# Side-chain replacements in a nanobody modelled against bacterial thioredoxin

## The starting design

The starting design was a 114-residue nanobody set against a bacterial thioredoxin, a small redox protein. All structures and outcomes described here were computed with a structural model and remain unverified by experiment. Residues are numbered sequentially along each chain, without an antibody numbering scheme.

Target: MMFFKKKKAKVKAVELTDANFDDIVMAENRPMLIDFWAPWCGPCKVMGPIVDELARELEATAFVAKINVDQNPKLSQHFQIRSIPTFLLVHNQQVVQRFQGMVPKPQLKQLLEELAAHAPVEDEEE

Starting nanobody: QVQLVESGGGLVQVGGSLRLSCVVSGSLFSLSGMGWYRQAPGKRREMVADINYLGSTNYAGSVKGRFTISRDNAKKTSYLQMNNVKPEDTGVYYCRLGLVREYWGQGTQVTVSS

In silico complex, binder last:
């Protein structure tokens, strides 16, 4: 617990904002998971630590991020976020899947790993 | 770096048709909304049509039923099909790509001749 979790506890989901979204996403080639959340949202509080675990576990193969909808109205409006949590799964700069509500960690992890196995950056796989 | 290049403008007779294209370079296309705006001399740039990342469209009242916006994510291209054009459709047409920031093309001239 102590050794492994201390090293992994420093890796968290990246905070995306109205100010940094375009630049960060433009530079990112890994499959992405984006969690739209807010501090007042009960289910979001349950999912938050799970999303951070995914960020640690998949650091080499996926980009895991979150967007606070209260602080980022342009992103929320652009992506048509009508309920939270909402998760976007992004591959090759396309939204390949959208989930409303809580999603089991194993499902999110499997989807990200499957997308990473088909990485588009090289003509060799991925 | 995001760049937008419009094409397909030119001279068209009243009642005719024209198809504008906007090719986008860069990696943001499929996540972004696309739009077409136009500006006649001495007027403000005005929205003509937009299409969000999910494919939902909106049109200015003056073009509804005559113009169609579409997108091809594989080709990173937005289209504006202009049918039954009128003299008031004359202007410079600008492609817009928008997420949080807005990116604009250089414009393509459309001139509707009587």

All three binding loops met the target. In CDR1, S27 and L28 lay by the end of the target helix carrying D22 and M26, while S30 and L31 reached target Q93 and Q94. Y53 of CDR2 rested on target F79 and V95. In CDR3, L99 and V100 covered parts of that helix and a second one spanning K74 to F79, and R101 paired with target D23.

Each trial altered the working design, the best one found up to that point.

## Trial 1: L31Y

Tyrosine replaced binder L31, which lay against target Q93 and Q94 and hydrogen-bonded through its backbone to H78. Predicted affinity was much lower, and the model could not place the nanobody reliably. The ring was probably too large for this space.

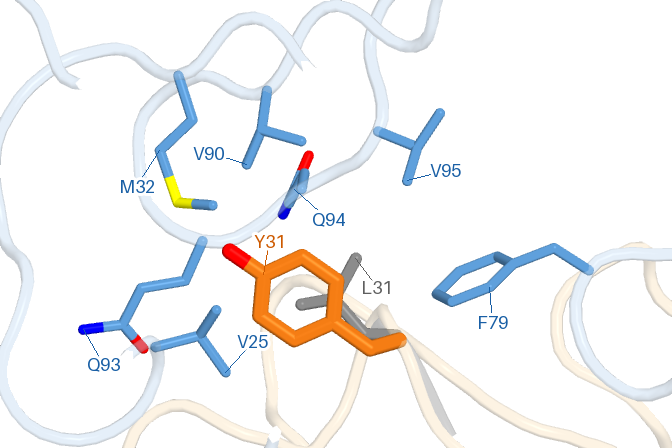
L31Y near target F79, V90, Q93 and Q94, with the old side chain in gray, the new one in orange and target residues in blue. In every panel, a dashed line is a polar contact in that particular model; a bond that most other predictions lack is treated as absent in the text.

## Trial 2: Y53F

Binder Y53 touched target F79 and V95 and formed hydrogen bonds to R98 and the F79 backbone. With phenylalanine in its place, predicted binding was weaker. The ring kept its packing, but both bonds disappeared with the hydroxyl, and binder R101 lost packing against target D22. Either loss may have contributed.

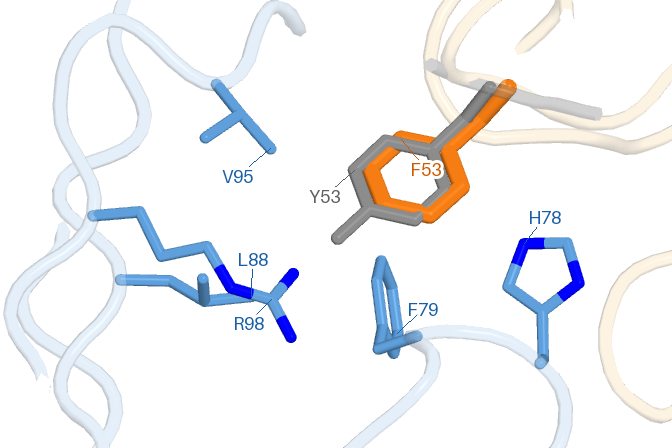
Y53F beside target F79, V95 and R98.

## Trial 3: L28R

Arginine was substituted for binder L28, which rested on target D22 and M26. The result was lower predicted affinity. R28 instead touched target V25 and Q93 and hydrogen-bonded to N29 and the E28 backbone, while binder L31 lost contact with target Q94. The polar bonds apparently did not make up for the leucine's nonpolar fit on M26.

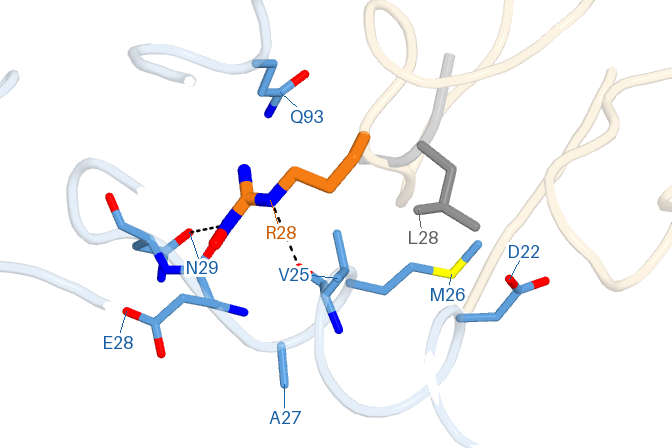
L28R among target D22, V25, M26, E28, N29 and Q93.

## Trial 4: R101S

Binder R101, here changed to serine, made a salt bridge with target D23 and engaged D22 through packing and a backbone hydrogen bond. Predicted binding weakened. S101 only grazed D22 and was probably too short to hold this acidic patch, although binder L28 gained contact with target V25.

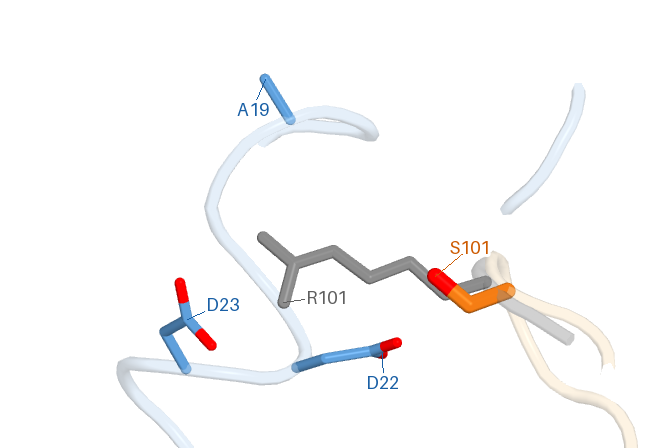
R101S near target D22 and D23.

## Trial 5: G98P

Proline replaced binder G98, a CDR3 residue that scarcely reached target H78. Predicted affinity fell sharply, and no dependable binding arrangement emerged. So faint a contact cannot explain this; proline's constrained backbone may have distorted the loop.

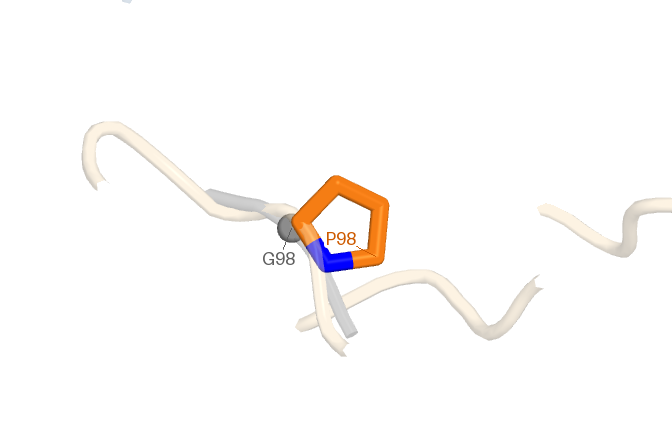
G98P, with no target residue close enough to be drawn.

## Trial 6: S30G

Binder S30, which leaned on target Q94, was reduced to glycine. Predicted binding was stronger, and the replacement entered the working design. The backbones of G30 and L31 both gained hydrogen bonds to the backbone of target Q93, though binder V100 lost contact with target K74. Glycine's flexibility plausibly let CDR1 settle against the target's main chain.

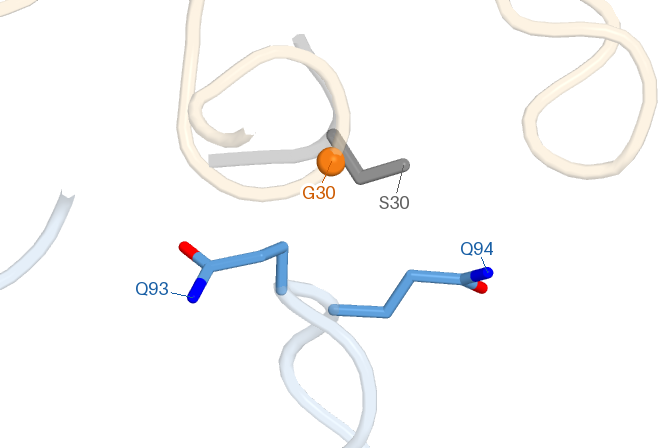
S30G beside target Q93 and Q94.

## Trial 7: Y53D

Aspartate took the place of binder Y53, still packed on target F79 and V95 and bonded to R98 and the F79 backbone. Predicted affinity was lower. D53 made only marginal contact with target H78, F79 and V95. A short, charged side chain seems ill suited to this nonpolar surface, even with R98 nearby.

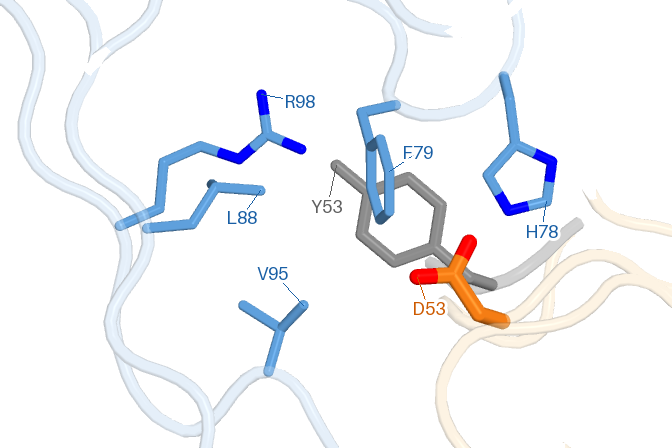
Y53D near target H78, F79, V95 and R98.

## Trial 8: L28D

Binder L28, lying on target D22 and M26, was changed to aspartate. Predicted binding was far weaker, and the model gave no trustworthy complex. The replacement presumably sacrificed nonpolar packing while bringing a negative charge close to D22.

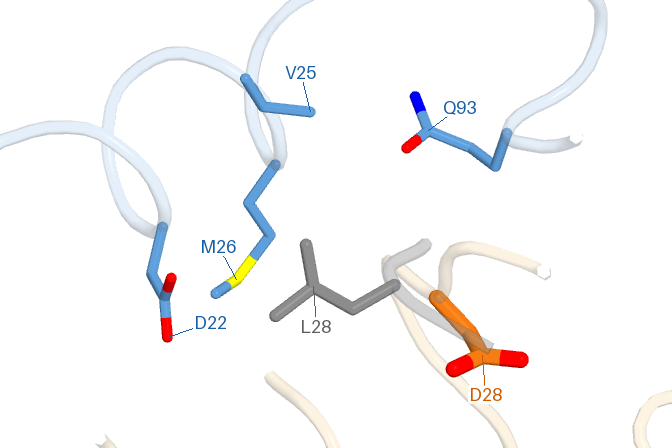
L28D laid onto the earlier design's pose, near target D22, V25 and M26.

## Trial 9: R101N

Asparagine replaced binder R101, the residue engaging target D22 and D23. Predicted affinity was essentially unchanged, and arginine was retained. N101 lost the salt bridge but kept the packing and backbone bond to D22, adding a second hydrogen bond to it. Unlike serine, asparagine held on to D22, which may have offset the missing charge.

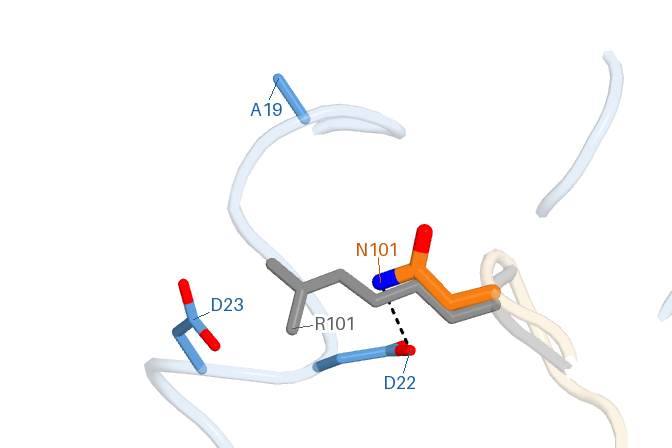
R101N near target A19, D22 and D23.

## Trial 10: Y53F

With G30 now present, phenylalanine was tried again at binder Y53, which contacted target F79, V95 and R98. This time predicted binding stayed about level, and tyrosine remained. F53 again kept the packing and lost both hydrogen bonds, but nothing was lost elsewhere. The hydroxyl's value thus seemed to depend on the surrounding design.

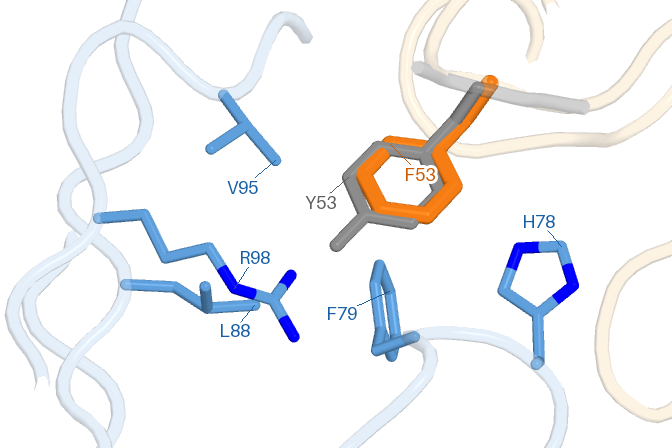
Y53F in the G30 design, beside target F79, V95 and R98.

## Trial 11: L31G

By this stage binder L31 packed against target F79, V90, Q93 and Q94, with backbone bonds to H78 and Q93. Replacing it with glycine lowered predicted affinity. Of those contacts only the H78 bond survived, and binder S27, L28 and L99 also lost packing. Binder F29 came against target F21, V25 and F79, apparently an incomplete substitute for the leucine.

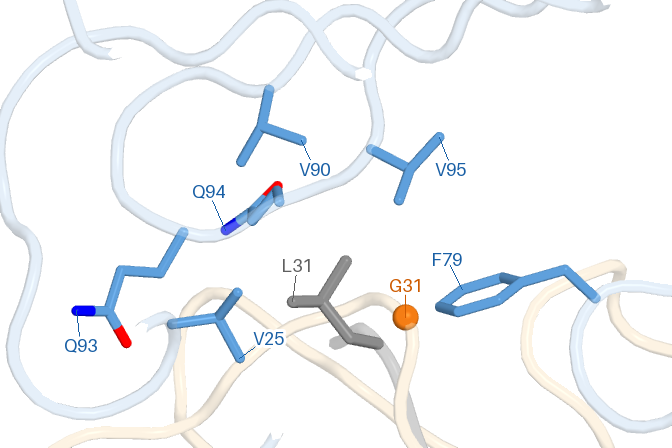
L31G near target F79, V90, Q93 and Q94.

## Trial 12: Y53I

Isoleucine was placed at binder Y53, whose side chain spanned target F79, V95 and R98. Weaker binding was predicted. I53 touched only F79, and binder G30 lost its bond to target Q93. Nonpolar character alone seemed insufficient without the reach of an aromatic ring.

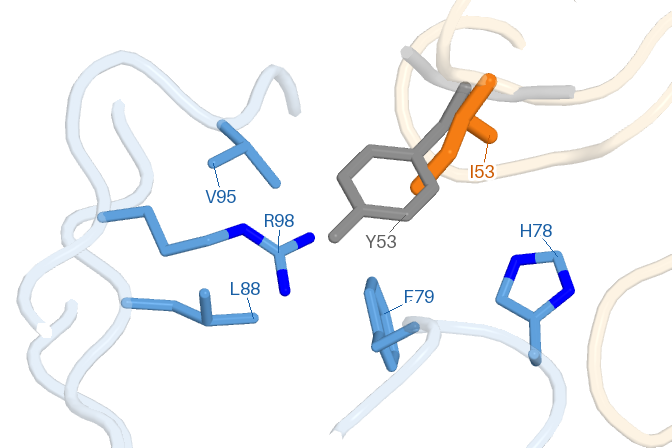
Y53I beside target F79, V95 and R98.

## Trial 13: L31I

Binder L31, seated among target F79, V90, Q93 and Q94, was exchanged for its isomer isoleucine. Predicted affinity hardly moved, so leucine stayed. I31 kept both backbone bonds and packed on target F21, V90 and Q94, while the backbone of binder L28 gained a bond to target Q93. Together with the tyrosine and glycine results, this suggested a space suited to a medium aliphatic side chain.

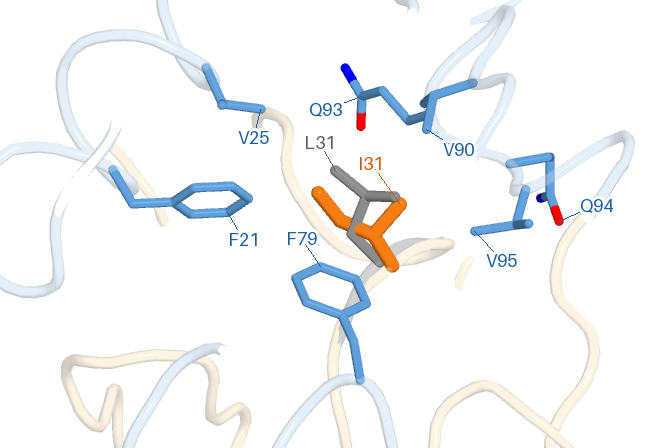
L31I among target F21, V90, Q93 and Q94.

## Trial 14: S27N

Asparagine replaced binder S27, which touched target M26 and Q93 and hydrogen-bonded to the M26 backbone. Predicted affinity was higher, and N27 was carried forward. It preserved those contacts and added a hydrogen bond to target N29, probably through its longer reach. CDR3 may have contributed too: V100 gained a backbone bond to target D22 and regained K74, and R101 formed a salt bridge with D22.

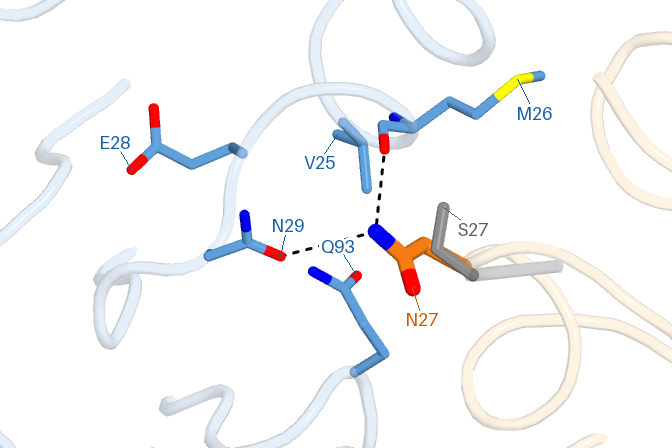
S27N near target M26, N29 and Q93.

## Trial 15: G98S/V100S

Two CDR3 residues became serine: G98, which just brushed target H78, and V100, which packed on D18, K74 and L75 and bonded through its backbone to D22. The pair gave stronger predicted binding and joined the working design.

S98 remained peripheral. S100 gave up K74 but added hydrogen bonds to target D22 and the D18 backbone, while binder R101 traded its D22 salt bridge for a bond to the backbone of target A19. A small hydroxyl plausibly suits this acidic site, but neither replacement was tested alone, so the gain belongs to the pair.

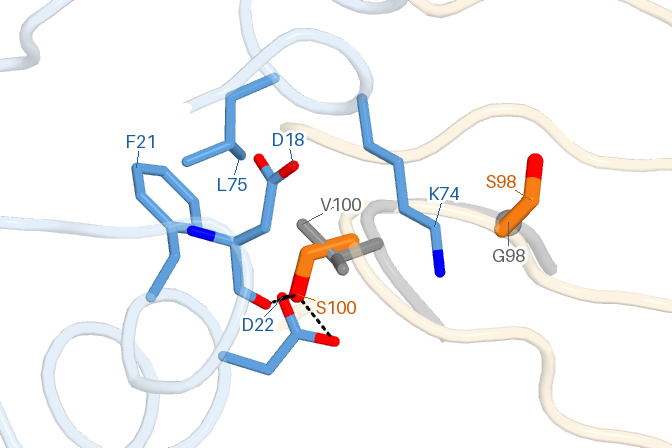
G98S/V100S near target D18, D22, K74 and L75.

## Trial 16: S100N

Binder S100, hydrogen-bonded to target D18 and D22 and touching L75, was enlarged to asparagine. Predicted binding was much weaker. N100 kept most contacts but lost the side-chain bond to D22, and binder R101 lost its bond to target A19; binder N73 newly touched target Q94. The amide may have fitted poorly, but these modest changes do not fully explain so large a drop.

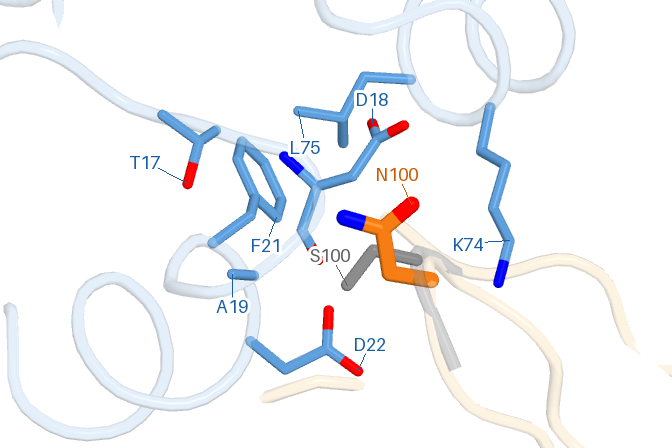
S100N among target D18, A19, D22 and L75.

## Trial 17: L28W/L99Q

Tryptophan replaced binder L28, which lay on target D22 and M26, and glutamine replaced L99, which covered F21, D22, H78 and F79. Far lower affinity was predicted. W28 made only a backbone bond to target Q93, and Q99 hydrogen-bonded to D22 but left H78 and F79. Binder N27 and L31 also lost contacts with target Q93. Lost nonpolar packing was the likely cause, though the two replacements could not be separated.

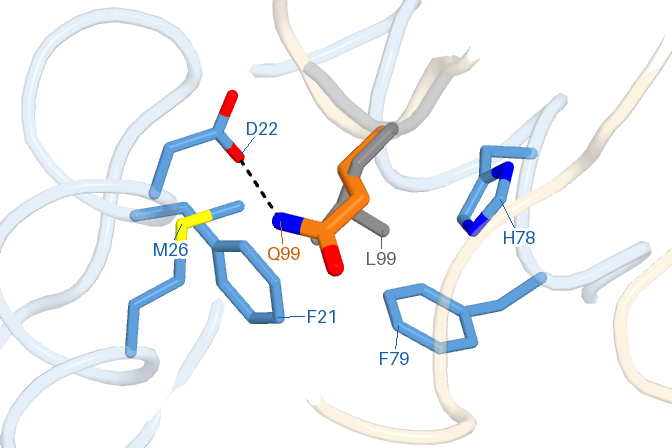
L99Q, from the L28W/L99Q pair, near target F21, D22, H78 and F79.

## Trial 18: L99G/S100N

Binder L99, resting on target F21, D22, H78 and F79, became glycine, while S100, bonded to D18 and D22, became asparagine. Predicted affinity dropped steeply. G99 merely skimmed H78, and N100 lost both bonds to D22. Binder L31 and R101 lost backbone bonds to target Q93 and D22 respectively, although R101 gained packing on D22. Uncovering the aromatic patch probably hurt, but S100N alone had already caused a large loss, leaving glycine's share uncertain.

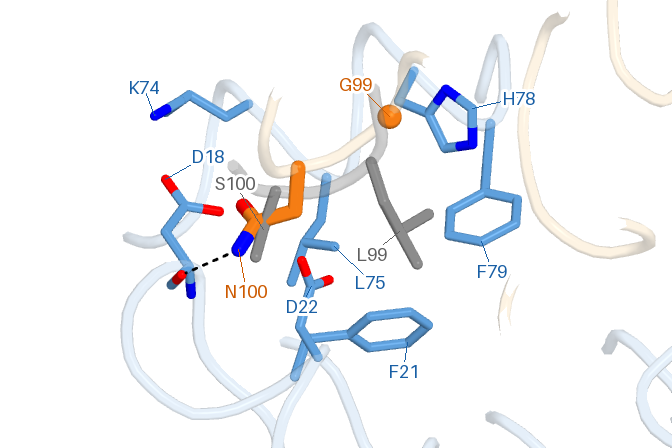
L99G/S100N near target D18, F21, D22, H78 and F79.

## The resulting design

The best design carried S27N/S30G/G98S/V100S. Its predicted binding was much stronger than that of the starting nanobody, and its interface was modelled with confidence. That interface also included framework V2 against target M26 and a hydrogen bond from binder Y103 to target D22.

Final nanobody: QVQLVESGGGLVQVGGSLRLSCVVSGNLFGLSGMGWYRQAPGKRREMVADINYLGSTNYAGSVKGRFTISRDNAKKTSYLQMNNVKPEDTGVYYCRLSLSREYWGQGTQVTVSS

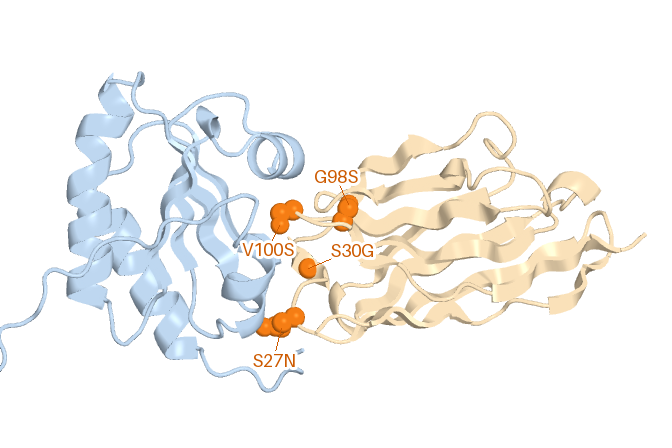
The final complex, with the target in pale blue, the nanobody in pale orange and the side chains that differ from the start as orange spheres.

## What the target wants from a binder

The predictions favored nonpolar side chains at four binder positions. Leucine suited position 28 over target M26, leucine or isoleucine suited 31 beside V90, and an aromatic ring suited 53 across F79 and V95, with tyrosine the safer choice. Leucine at 99 covered target F21, H78 and F79, although it was varied only alongside other replacements.

Around these, the model preferred well-fitted polar contacts: asparagine at binder position 27 to reach target N29, glycine at 30 to allow backbone bonding with Q93, and serines at 98 and 100 as a pair, the latter bonding to D18 and D22. Position 101 accepted arginine or asparagine, both of which engaged target D22.

The predictions disfavored charged residues at 28, tyrosine or glycine at 31, aspartate or isoleucine at 53, proline at 98, asparagine at 100 and serine at 101. Variants that gained hydrogen bonds while giving up leucine packing at 28 or 99 were also predicted to bind more weakly.